# Reading an antibody interface with a Xylariales Ecp2 protein

The target, from an Ecp2 effector protein domain-containing protein of Xylariales: MKAVSLLAFVSPILAVAVRRESVGGPIPDDDIKVLCGAPPNFPDSDYPALDYSYPIGLLLDGGSRKLHVDAGPANCKQAACNSGGGAGVFVCNDQHNGVDLLLTDIAWFAQRVYDKCKHRLADGTDHVQKGQAFNPDNWNVILTDVGSTCTAST

The starting antibody Fv, with heavy and light variable domains: VH: QVQLVQSGAEVKKPGASVKVSCKASGYTFTKYSMHWVRQAPGQGLEWMGYIFFPIGYTNYHQNFKDRVTMTRDTSISTAYMELSRLRSDDTAVYYCARTNSPDYRNRAMDPWGQGTTVTVSS VL: DIVMSQSPSSLSASVGDRVTITCKSSQSLSEDDGDDNFLAWYQQKPGKSPKLLIYWASDRASGVPDRFSGSGSGTDFTLTISSLQPEDFATYYCQQVLIGFTFGQGTKLEIK

The two are predicted to dock like this:
Amino acid sequence: MKAVSLLAFVSPILAVAVRRESVGGPIPDDDIKVLCGAPPNFPDSDYPALDYSYPIGLLLDGGSRKLHVDAGPANCKQAACNSGGGAGVFVCNDQHNGVDLLLTDIAWFAQRVYDKCKHRLADGTDHVQKGQAFNPDNWNVILTDVGSTCTAST
Amino acid sequence: QVQLVQSGAEVKKPGASVKVSCKASGYTFTKYSMHWVRQAPGQGLEWMGYIFFPIGYTNYHQNFKDRVTMTRDTSISTAYMELSRLRSDDTAVYYCARTNSPDYRNRAMDPWGQGTTVTVSS
Amino acid sequence: DIVMSQSPSSLSASVGDRVTITCKSSQSLSEDDGDDNFLAWYQQKPGKSPKLLIYWASDRASGVPDRFSGSGSGTDFTLTISSLQPEDFATYYCQQVLIGFTFGQGTKLEIK
Repeated sequence: MKAVSLLAFVSPILAVAVRRESVGGPIPDDDIKVLCGAPPNFPDSDYPALDYSYPIGLLLDGGSRKLHVDAGPANCKQAACNSGGGAGVFVCNDQHNGVDLLLTDIAWFAQRVYDKCKHRLADGTDHVQKGQAFNPDNWNVILTDVGSTCTAST
Repeated sequence: QVQLVQSGAEVKKPGASVKVSCKASGYTFTKYSMHWVRQAPGQGLEWMGYIFFPIGYTNYHQNFKDRVTMTRDTSISTAYMELSRLRSDDTAVYYCARTNSPDYRNRAMDPWGQGTTVTVSS
Repeated sequence: DIVMSQSPSSLSASVGDRVTITCKSSQSLSEDDGDDNFLAWYQQKPGKSPKLLIYWASDRASGVPDRFSGSGSGTDFTLTISSLQPEDFATYYCQQVLIGFTFGQGTKLEIK
């Protein structure tokens, strides 16, 4: 079942697929709040930026696949990680209903955390601090440590 | 205006490598992916792989994954495709093509570079 | 790999004709719970690079004339040229962009 309820008002002259954004992915950058170092209840981390290439790439290659996250508040799931754990991507649902999120939408938010929370160390390497990006529909994406076990099904 | 300008034609012997460049202008290079597609003489289009510029992630078609390397240099807005261990059936026109928009769900390719002819002959 | 089959391989038509080209995929391009069909159409004139015509099966790319339209869903897709013009002589390719990026074999359109 497709979760396009906000498109129930689609004009009869439009295709069934409705686009609200024509630039910059599913939500424009200006509408995405990103906090580096957040949230406090997830492990702090500062992984090499390269460690996020694979997990974000898996989400980019997600096609039309979706990740289900049960009703919140604060119900979280690992979306993608390296096979040995470490750097990974969480999705947290704060809605009172479950959500089915496109992997590519999760990638869009993950990339915003990556971009804003990336910094360069004295040795010339780039690292990404733990960070969180918020979707206006009350779910969010976190880049941080997933521990030693990747539970994502990507 | 958005442009992709590729390096010039190459003539190679079997067993050699070729590295084709694709210089981008007119857009924020680091927000898009770049695909590489080839076309053998008289044949159709064959997708080789892509690179997602922000993080350097690559996804290669199975037929090329052992021989192709796609890279980018963000400081000069340039993508590269290197194909090693060339054989005569690698003779083709090689195109770079950008994703149509920064929206990850829009995975079509526009614009395309002008193409780079690579000829592999003994 | 998702296999893409185009039909016909070639055709001839006159200026003003309505032309249809079909493309069939070996599996659905919208998956069970997606609205979007991950299919694109390209035009390639002899000696030139491909040009995007249609994405998401039915959306025209910027600058593409209204005579080009795409339709279909799931596994069956159609490109239609409603009133053929002399400049439409070209080869047309469909492409799936769901898993991998496979092209159809092409359809050569010749104008009498």

The site centres on two helical stretches of the target, Ser53 to Asp61 and Thr104 to Tyr114, flanked by loops around Pro26 and Ser64. The heavy chain's CDR-H2 and CDR-H3 loops face the helices, while the light chain meets target Gly63 and Ser64. Numbering runs sequentially along each chain, without an antibody scheme.

All structures here are computer models, and every effect on binding is predicted from them rather than measured. Each step mutates the running best, and only a variant that ranks better is carried forward.

## 1. Heavy Ile55 and light Glu31

With tyrosine in place of heavy Ile55 and phenylalanine in place of light Glu31, predicted binding is greatly reduced. The isoleucine nestles against target Ser53, Ile56 and Tyr114, and the glutamate against target Ser64. The rings may be too bulky, but the variant cannot be placed reliably, and neither mutation can be blamed alone.

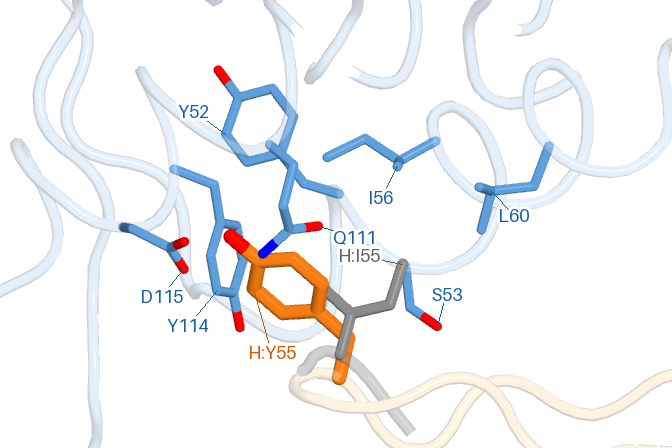
Tyrosine (orange) in place of heavy Ile55 (gray), overlaid on the earlier pose near target Ser53, Ile56 and Tyr114 (blue). Throughout, dashed lines are the polar contacts of just the one model drawn; a bond that most other predictions lack is treated as absent in the text.

## 2. Heavy Tyr50 and Ile55

Leucine in place of heavy Tyr50, with tryptophan in place of heavy Ile55, ranks far worse. Leucine cannot reproduce tyrosine's hydrogen bond to target Asp61, and tryptophan could crowd the isoleucine's niche. Without a dependable pose, both explanations remain inferences.

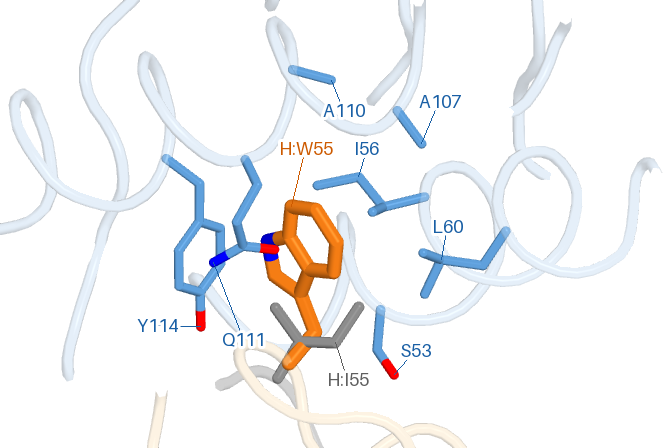
Tryptophan in place of heavy Ile55, overlaid on the earlier pose near target Ile56, Leu60 and Tyr114.

## 3. Light Phe38

Tyrosine in place of light Phe38 improves predicted binding and joins the running best. Both rings rest against target Ser64, and elsewhere heavy Ile55 loses its backbone hydrogen bond to target Ser53. A hydroxyl may suit this polar loop, but these contacts do not explain the gain.

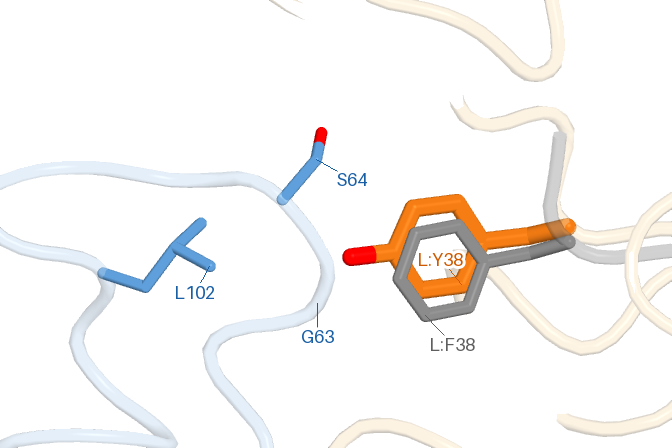
Tyrosine in place of light Phe38, with target Gly63, Ser64 and Leu102.

## 4. Heavy Tyr104 and Arg105

Glycine in place of heavy Tyr104 and asparagine in place of heavy Arg105 are together predicted to be very harmful. The tyrosine lies against target Leu60, Ala107 and Trp108 and hydrogen-bonds to Arg112. The arginine touches target Pro26 and Leu102 and forms a salt bridge with Asp105. No trustworthy pose emerges, but the smaller residues presumably give up much of this.

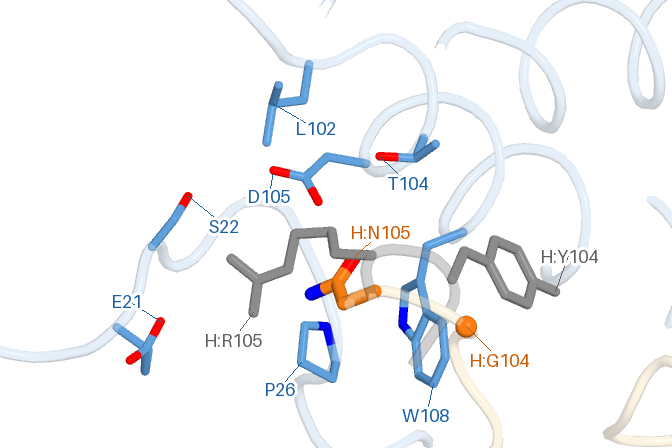
Glycine and asparagine in place of heavy Tyr104 and Arg105, overlaid on the earlier pose near target Pro26, Asp105 and Trp108.

## 5. Light Glu31

With tryptophan in place of light Glu31, the design is predicted to bind much more weakly. The ring keeps contact with target Ser64, adds a hydrogen bond to it and reaches Arg65. However, heavy Tyr104 loses its bond to target Arg112, and light Leu98 leaves target Gly63. Accommodating the bulk may disturb the wider fit.

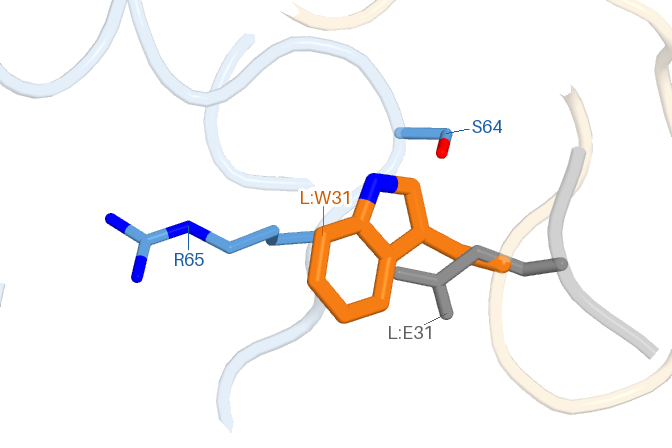
Tryptophan in place of light Glu31, beside target Ser64 and Arg65.

## 6. Light Glu31

Aspartate in place of light Glu31 ranks better and is kept. The shorter acid only grazes target Ser64, suggesting that close contact here is unnecessary. Meanwhile heavy Lys31 loses both a salt bridge with target Asp29 and an unfavourable approach to the positive target Arg112, so the source of the gain is unclear.

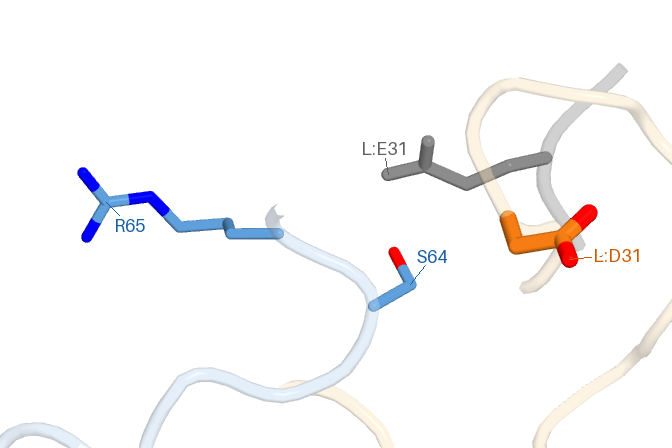
Aspartate in place of light Glu31, with target Ser64 and Arg65.

## 7. Heavy Ile55

Leucine in place of heavy Ile55 sharply reduces predicted binding. It meets the same target residues and even restores the backbone hydrogen bond to target Ser53. Yet heavy Tyr104 loses its bond to target Arg112, and heavy Arg105 leaves target Pro26 and Leu102. Moving a side-chain branch may be enough to shift how the antibody sits.

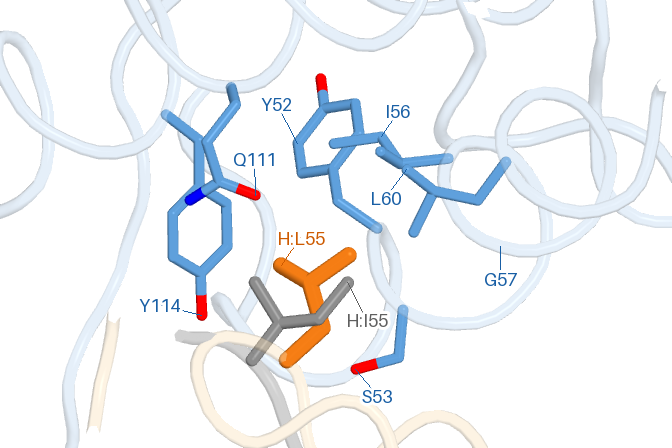
Leucine in place of heavy Ile55, among target Ser53, Ile56 and Tyr114.

## 8. Heavy Pro54 and Tyr104

A variant with leucine in place of heavy Pro54 and threonine in place of heavy Tyr104 ranks far worse. Its pose is too uncertain to read. Proline hardly reaches target Gln111 but may shape its own loop, while threonine probably cannot span the surface that tyrosine covers.

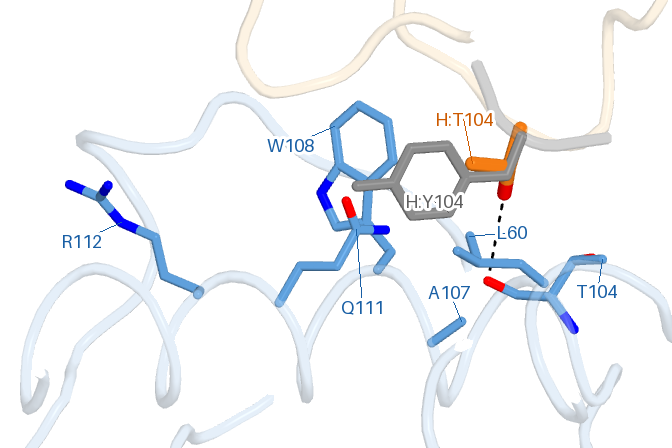
Threonine in place of heavy Tyr104, with target Leu60, Ala107, Trp108 and Arg112.

## 9. Light Leu98

Tryptophan in place of light Leu98 is predicted to be strongly harmful. Leucine touches target Gly63 and Ser64, whereas tryptophan keeps only Ser64. New heavy-chain contacts with target Leu60 and Asp61 do not compensate, perhaps because the large ring fits this loop poorly.

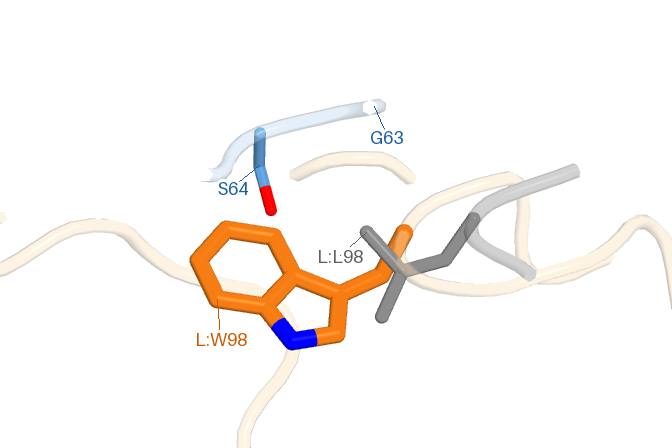
Tryptophan in place of light Leu98, beside target Gly63 and Ser64.

## 10. Heavy Ile55 and Arg107

Glutamate in place of heavy Ile55, with tyrosine in place of heavy Arg107, leaves predicted binding much reduced. The variant has no reliable placement. The arginine only brushes target Leu60, Asp61 and Gly63, so charge in the isoleucine's largely hydrophobic niche is a plausible cause, though the pair cannot be separated.

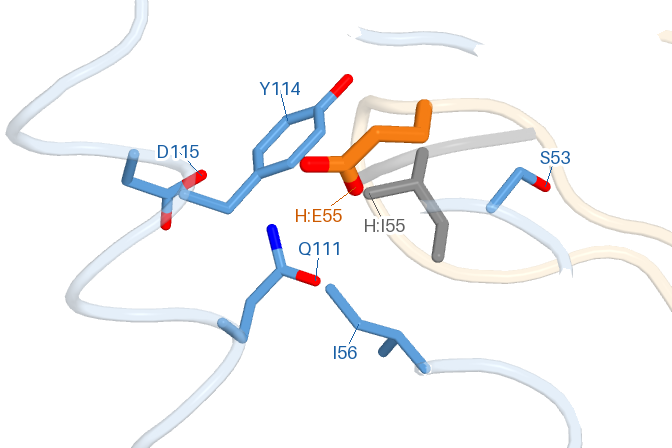
Glutamate in place of heavy Ile55, overlaid on the earlier pose near target Ile56, Tyr114 and Asp115.

## 11. Heavy Phe53 and light Leu98

With proline in place of heavy Phe53 and aspartate in place of light Leu98, the design is predicted to bind more tightly and becomes the running best. Aspartate trades leucine's packing for hydrogen bonds to the backbone and side chain of target Ser64. Neither residue at heavy 53 steadily touches the target, but nearby heavy Tyr50, Ile55 and Tyr57 gain contacts with target Asp61, Ser53 and Tyr54, respectively. Proline may reshape CDR-H2, and either mutation could account for the gain.

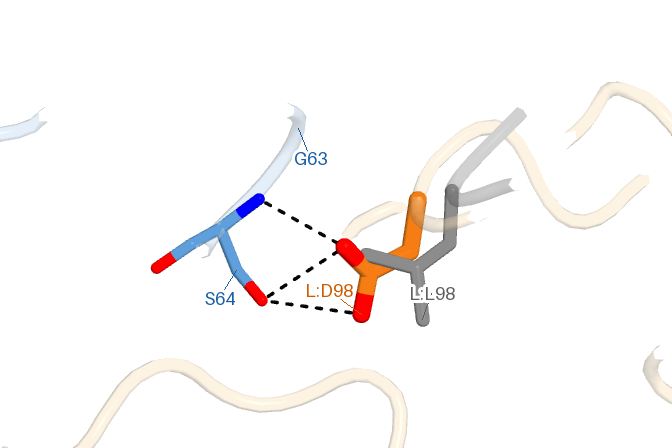
Aspartate in place of light Leu98, beside target Gly63 and Ser64.

## 12. Heavy Phe52 and light Ile99

Histidine in place of heavy Phe52 and aspartate in place of light Ile99 leave predicted binding essentially unchanged, so neither is kept. Histidine retains target Leu60 but loses Gln111, and light 99 has no lasting contact either way. Heavy Tyr104 again loses its bond to target Arg112, so that loss alone probably does not explain steps 5 and 7.

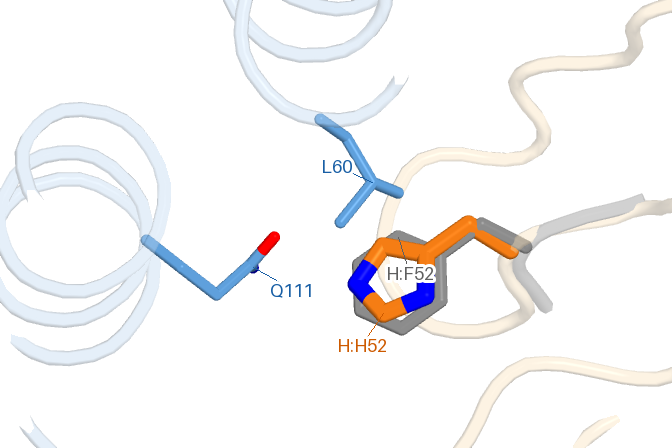
Histidine in place of heavy Phe52, with target Leu60 and Gln111.

## 13. Heavy Tyr50

Histidine in place of heavy Tyr50 ranks about the same, and tyrosine stays. Histidine gives up target Leu60 but still touches and hydrogen-bonds to Asp61, suggesting that a smaller polar ring can serve here.

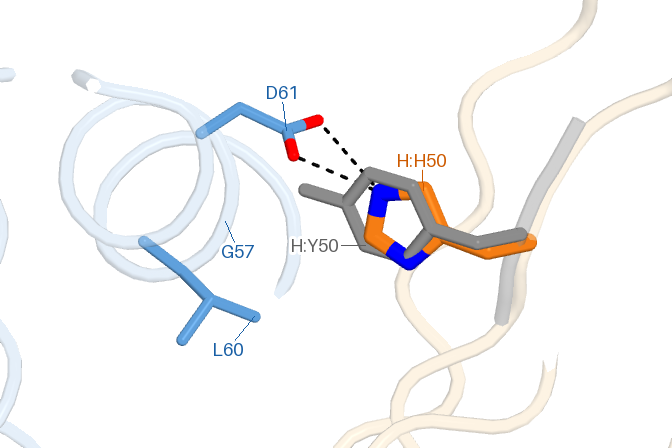
Histidine in place of heavy Tyr50, with target Gly57, Leu60 and Asp61.

## 14. Heavy Asn59

Glycine in place of heavy Asn59 is predicted to be harmless but brings no gain. Asparagine's packing and hydrogen bond with target Asp61 disappear. They may be dispensable because heavy Tyr50 and Tyr57 also bond to that acid.

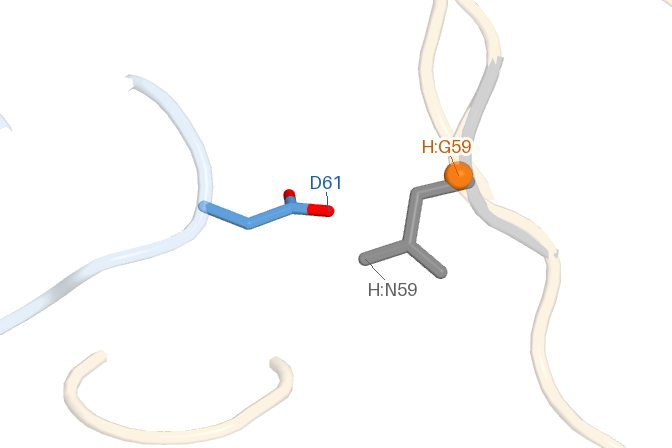
Glycine in place of heavy Asn59, near target Asp61.

## 15. Light Ile99

With serine in place of light Ile99, predicted binding stays about level and the running best stands. Neither side chain consistently reaches the target, which fits the tolerance of aspartate in step 12.

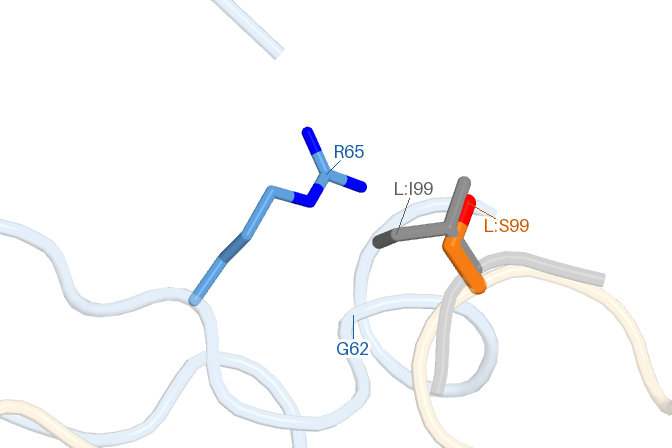
Serine in place of light Ile99, with target Gly62 and Arg65.

## 16. Heavy Asp103

Arginine in place of heavy Asp103 ranks roughly equal and is not carried forward. Where aspartate touches target Pro26, arginine hydrogen-bonds to the backbone of target Ile27, forms a salt bridge with Asp29 and leans on Trp108. Losses may offset this: heavy Arg105 leaves target Pro26, and light Tyr38 loses a hydrogen bond it now makes to the backbone of target Gly63.

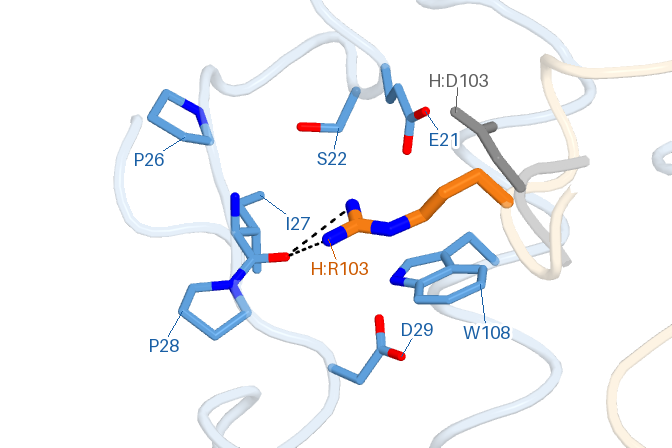
Arginine in place of heavy Asp103, with target Pro26, Ile27, Asp29 and Trp108.

## What this target wants

The overall best comes from step 11 and ranks far better than the start, with a confidently modelled interface. It carries heavy Pro53 and light Asp31, Tyr38 and Asp98.

Its sequence: VH: QVQLVQSGAEVKKPGASVKVSCKASGYTFTKYSMHWVRQAPGQGLEWMGYIFPPIGYTNYHQNFKDRVTMTRDTSISTAYMELSRLRSDDTAVYYCARTNSPDYRNRAMDPWGQGTTVTVSS VL: DIVMSQSPSSLSASVGDRVTITCKSSQSLSDDDGDDNYLAWYQQKPGKSPKLLIYWASDRASGVPDRFSGSGSGTDFTLTISSLQPEDFATYYCQQVDIGFTFGQGTKLEIK

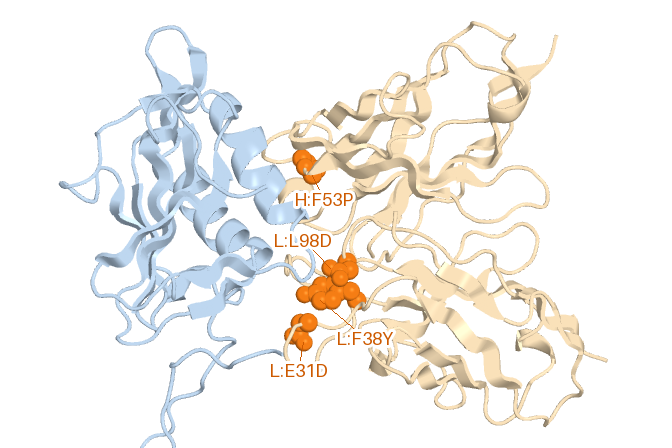
The final complex, with the target pale blue, the antibody pale orange and side chains that differ from the start as orange spheres.

Across the helices, the predictions favor close hydrophobic fit with polar edges. Heavy 55 prefers isoleucine against target Ile56 and Tyr114. Heavy Tyr104 supplies a broad ring against target Leu60 and Trp108, and heavy Arg105 a positive partner for target Asp105, although both are tested only in paired mutations. Target Asp61 is served by hydrogen-bonding rings: tyrosine or histidine at heavy 50, alongside heavy Tyr57.

At the target's Gly63–Ser64 loop, the predictions favor tyrosine at light 38 and short acids at light 31 and 98, the last supported only together with heavy Pro53. Heavy 52, 59 and 103 and light 99 tolerate the replacements tried.

They argue against tryptophan at light 31 or 98, against shrinking heavy Tyr104, and against replacing heavy Ile55, even with leucine. New local contacts are worth pursuing only when the rest of the modelled interface keeps its fit.